# A nanobody against the tRNA-binding domain of a phenylalanine–tRNA ligase

An arginine in a loop, directly after a methionine, was the most distinctive residue of this site, which also offered exposed backbone and an acidic helical patch. The target was the tRNA-binding domain of the phenylalanine–tRNA ligase beta subunit from Lactiplantibacillus plantarum.

Target sequence: SEGLKKVVVGHVLTCEPHPDSDHLHVCQVDVGESEPLQIVCGAPNVAAGEKVIVALPNSWIGGHTKIKKSKMRGVPSNGMLCALDELGFDEKLVPKEVADGIFILPDDATPGDPVF

Starting nanobody: AVQLQASGGGFVQPGGSLRLSCAASGFTFSDYSMGWFRQAPGKEREFVSAISRSGRSTYYADSVKGRFTISRDNSKNTVYLQMNSLRAEDTATYYCAAIPGGIYNLDSEDNYWGQGTQVTVSS

Numbering is sequential along each chain, with no antibody scheme. All structures and binding changes came from a model's assessment of each predicted interface, and none was measured.

Initially, the binder's CDR3 ran along target K71 to R73, and binder D107 and E44 formed salt bridges with that arginine. In CDR2, S52, S54 and S57 hydrogen-bonded to target D85. Each variant was made from the incumbent, the best design up to that point.

1. I103L+L106F+S108L+E109D, all in CDR3, was predicted to bind more weakly than the start. F106 gave up the leucine's contact with target H23, L108 left target M72, and D109 lost hold of target K71. The framework also let go of target R73 and H23, suggesting that the mutations together unseated this side of the interface.

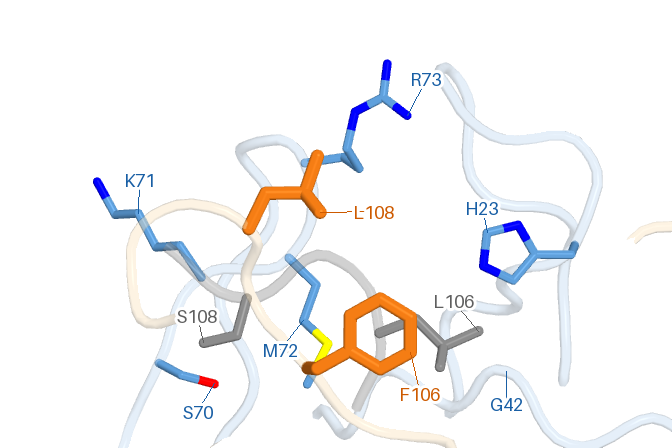
L106F and S108L near target H23, M72 and R73, with old side chains in gray, new ones in orange and the target in blue. These views use one predicted model apiece and draw its polar contacts as dashes; a bond that most other predictions lack is treated as absent in the text.

2. D31S+R53I+I103K+D110Q made predicted binding far weaker. In CDR3, Q110 gained a hydrogen bond to the backbone of target K68, and K103 paired with target D85. However, the CDR2 serines all lost D85, and I53 could not replace the arginine's bond to the backbone of target E86. The new salt bridge may have been a poor trade for the serine network.

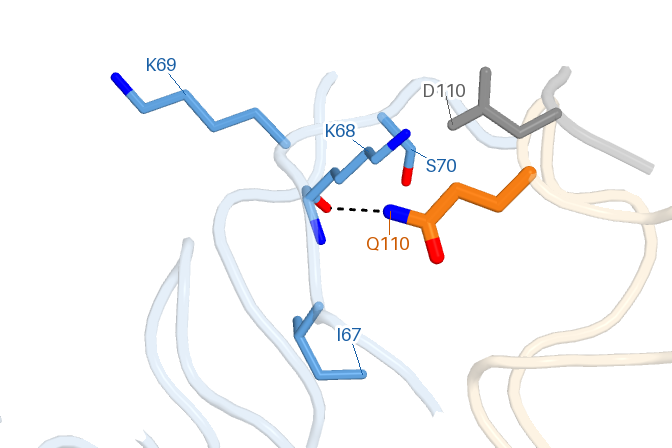
D110Q beside target I67, K68, K69 and S70.

3. R53W+E109D was predicted to bind about as tightly as the start, which remained the incumbent. The CDR2 tryptophan exchanged a hydrogen bond for packing against target I61, T65 and E86. D109 kept the backbone pairing with target K71 and reached the backbone of target R73 and G74. Bonds lost by binder R45 and S54 may have offset those gains.

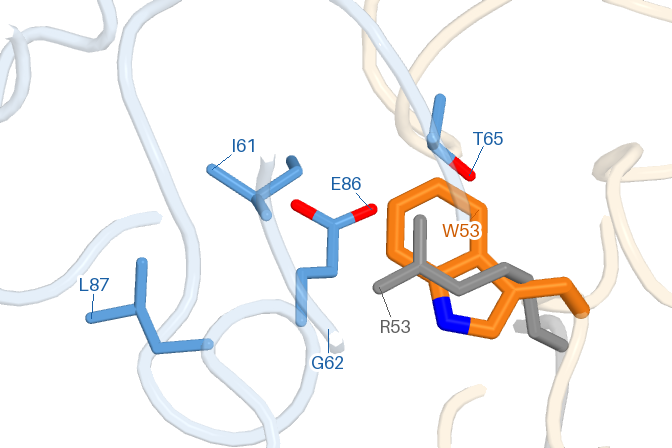
R53W beside target I61, T65 and E86.

4. D31T+R53W+N105D+S108N was predicted to bind more tightly and became the incumbent. W53 again lay against target I61, T65 and E86, this time with the serine network intact. T31 in CDR1 still met target H64 and T65, while D105 and N108 stayed against target M72. These largely unchanged contacts did not reveal which mutation mattered.

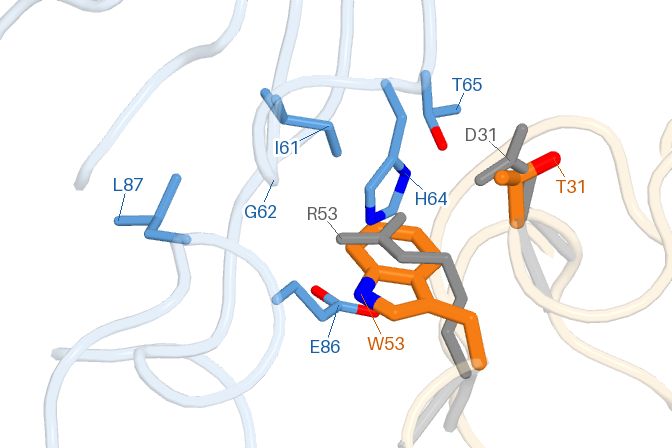
R53W and D31T with target I61, H64, T65 and E86.

5. G101Q+E109Y was predicted to bind far more weakly. The model could not place the binder reliably, so the new contacts were uninterpretable. Binder G101 had only grazed target M80, whereas E109 had held target K71 and G74. Losing either the glycine's flexibility or the carboxylate could have disturbed CDR3.

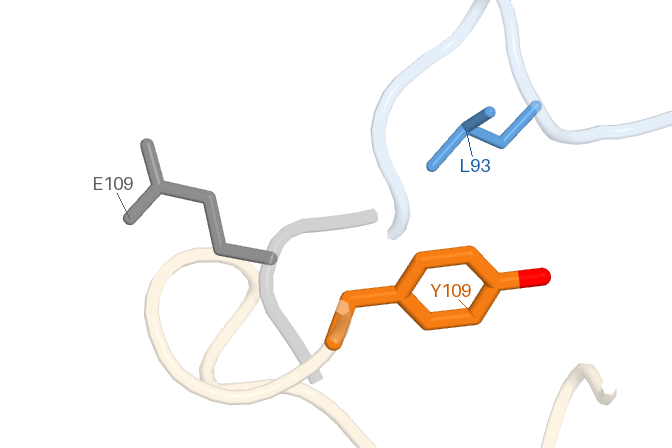
E109Y near target L93, with the old binder laid onto the new pose.

6. With T31L+E109D, the nanobody was expected to bind more weakly. L31 still touched target H64 but lost the backbone hydrogen bond to target T65, while D109 added one to target R73. Elsewhere, binder S54 released target D85, and framework E46 approached the like-charged target D22. No single contact stood out as the cause.

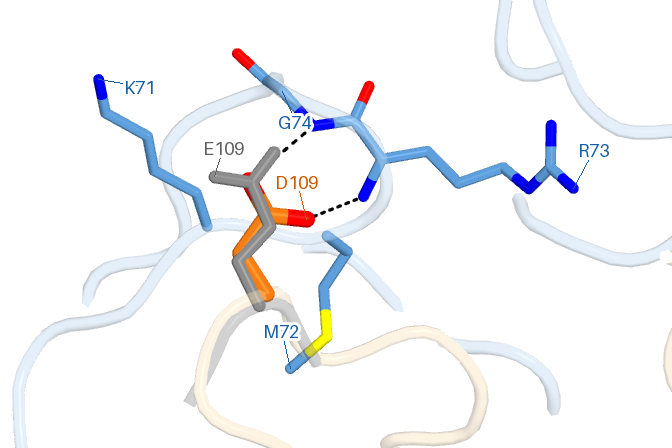
E109D beside target K71, M72, R73 and G74.

7. T31D+E109D left predicted binding about the same and was not kept. D109 behaved as in variant 6, while D31 preserved the threonine's contacts with target H64 and T65. Since the two variants differed only at position 31, leucine was the likely liability there, perhaps because this spot suited a polar side chain.

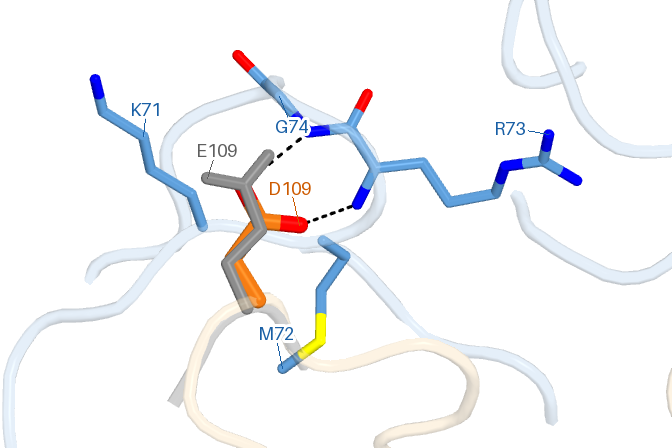
E109D with the target segment from K71 to G74.

8. T31D+W53R+D107E+E109D was also predicted to bind much like the incumbent, which stayed. R53 leaned on target I61 and hydrogen-bonded to target T65 and the E86 backbone, apparently a fair substitute for tryptophan. The longer E107 kept the salt bridge to target R73 and reached target S21 and L24, so either acid seemed to serve.

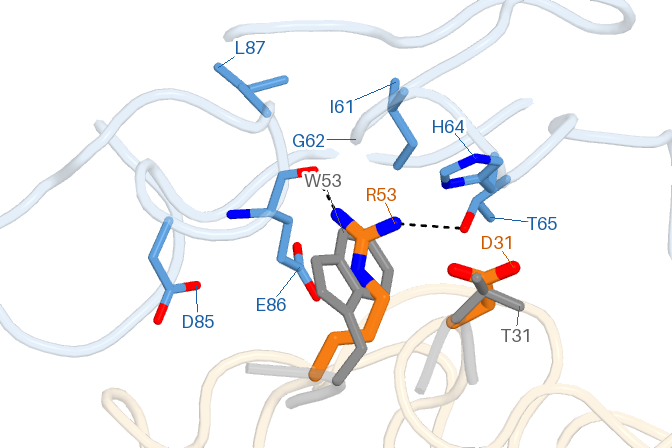
W53R and T31D near target I61, H64, T65 and E86.

9. W53I+Y59I, both in CDR2, made no appreciable difference to predicted binding and was set aside. I53 rested on target H64 instead of the tryptophan's broader patch. I59 lost the tyrosine's hydrogen bond to target G42 and most of its contact with target P44. Either these aromatic contacts were dispensable, or new ones from binder R56 to target E91 and V94 compensated.

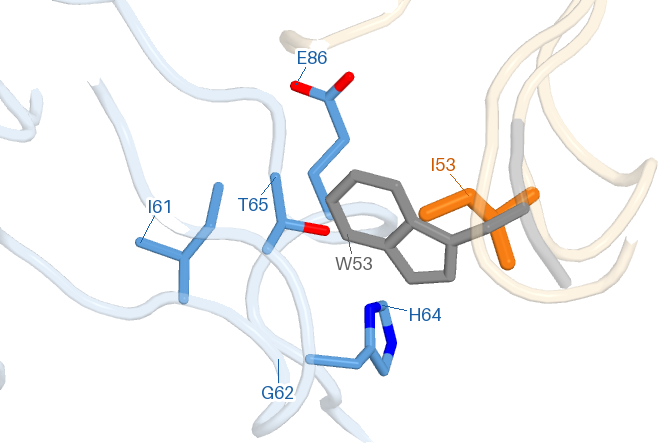
W53I beside target I61, H64, T65 and E86.

10. T31R+D105N+L106I was predicted to bind slightly more weakly. R31 and N105 kept their predecessors' contacts, while I106 moved from target L24 and G42 to H23. The small cost could have come from that repacking or from the added net positive charge.

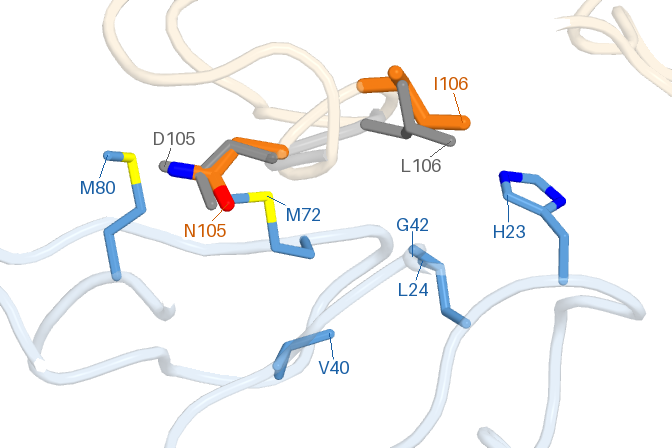
D105N and L106I among target H23, L24, G42, M72 and M80.

11. S33A+L106Y+E109D gave tighter predicted binding and replaced the incumbent. Y106 lay against target H23 and hydrogen-bonded to it, and D109 engaged the backbone of target R73 as well as G74. Binder D105 gained a bond to target G42 as binder Y59 and Y104 lost theirs. E109D had brought no evident gain in earlier combinations, making tyrosine a plausible contributor, although A33 could have acted indirectly without any stable target contact.

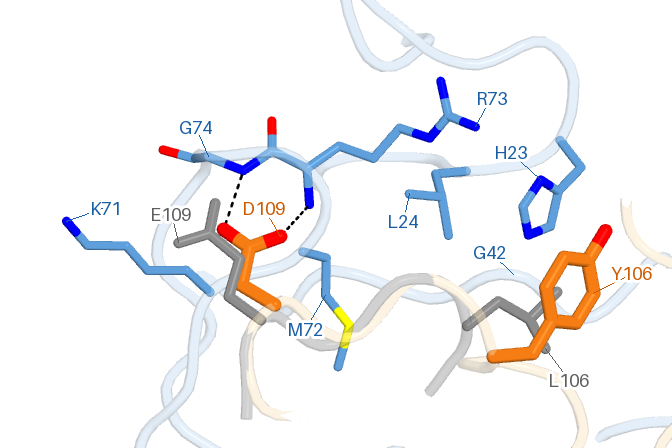
E109D and L106Y with target H23, K71, R73 and G74.

12. R56N+S57R+I103N+D109E was predicted to bind far more weakly. The new contacts looked attractive: R57 formed salt bridges with target D85 and D100, and N103 added a hydrogen bond to target E86. Against that, position 56 lost its bridge to target D85, and position 109 its bond to the target R73 backbone. The contacts hardly explained so large a drop, though arginine may have been too bulky for the serine's place.

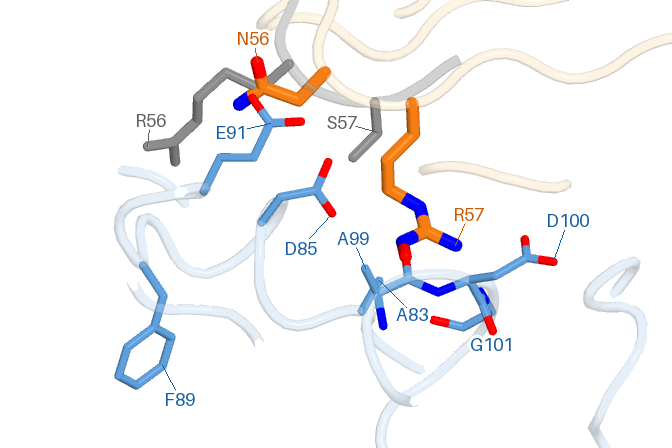
S57R and R56N near target D85, E91 and D100.

13. For W53Y+N108W+D109H, the model again predicted far weaker binding. Y53 shifted from target H64 toward G62 and E86, and W108 spread over target I67, S70 and M72. H109 kept the backbone pairing with target K71 but lost the bonds to target R73 and G74. A carboxylate readily accepts hydrogen bonds from backbone amides, and the extra packing may not have made up for its removal.

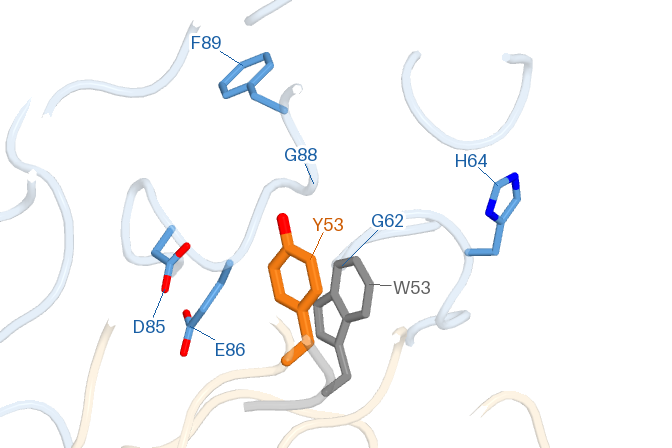
W53Y beside target G62, H64, E86 and G88.

14. Y104S+N108D was predicted to bind more tightly and took over as incumbent. The CDR3 tyrosine had covered target G42, A43, P44 and G101. In a shifted pose, S104 restored the backbone pairing with target G42 and bonded to the backbone of target L81, while the framework regained contacts with target R73 and H23. D108 stayed against target M72. The smaller serine may have let the binder settle better, but its effect could not be separated from that of the new charge.

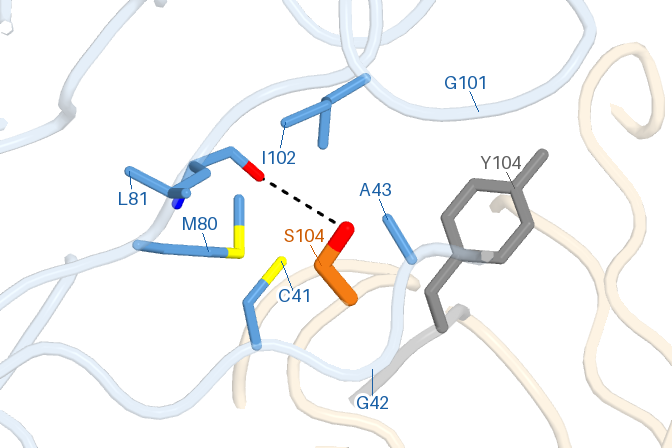
Y104S among target G42, A43, L81 and G101.

15. S57Y+D108Q was predicted to bind far more weakly. Y57 lay across target A83, D85 and D100 without the serine's hydrogen bond to D85, and Q108 moved from target M72 to S70. Binder W53 also came away from target I61, H64 and T65. As in variant 12, a large residue at 57 accompanied a large loss, though neither variant isolated it.

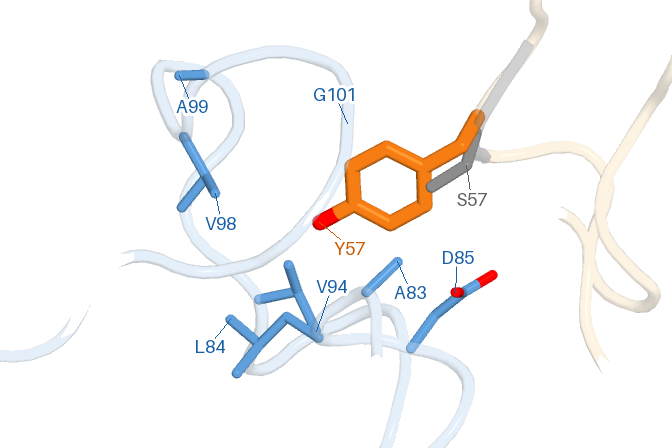
S57Y near target A83, D85, A99 and G101.

The best design overall was variant 14, which carried D31T+S33A+R53W+Y104S+N105D+L106Y+S108D+E109D. It was predicted to bind far more tightly than the start, with a confidently modelled interface.

Final sequence: AVQLQASGGGFVQPGGSLRLSCAASGFTFSTYAMGWFRQAPGKEREFVSAISWSGRSTYYADSVKGRFTISRDNSKNTVYLQMNSLRAEDTATYYCAAIPGGISDYDDDDNYWGQGTQVTVSS

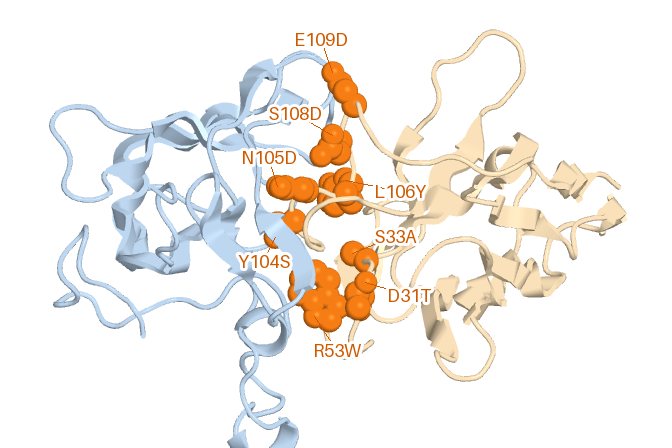
The whole final complex, with the target in pale blue, the binder in pale orange and side chains that differ from the start as orange spheres.

The predictions favored a binder that held both target R73 and target D85. On the arginine side, that meant acids at binder 44 and 107 for salt bridges, and aspartate or glutamate at 109 for the neighboring target backbone. On the aspartate side, it meant small hydroxyl side chains at binder 52, 54 and 57.

Around these anchors, the favored design placed serine at 104 against target backbone, short polar residues at 105 and 108 over target M72, and tyrosine at 106 near target H23 and L24. Position 53 accepted tryptophan, arginine or isoleucine, and 31 took threonine or aspartate. The predictions argued against leucine at 31 and, less certainly because the mutations came in groups, against bulk at 57 or 108, rings at 109, and replacing binder G101 or I103. Added contacts alone were a poor guide to tighter predicted binding.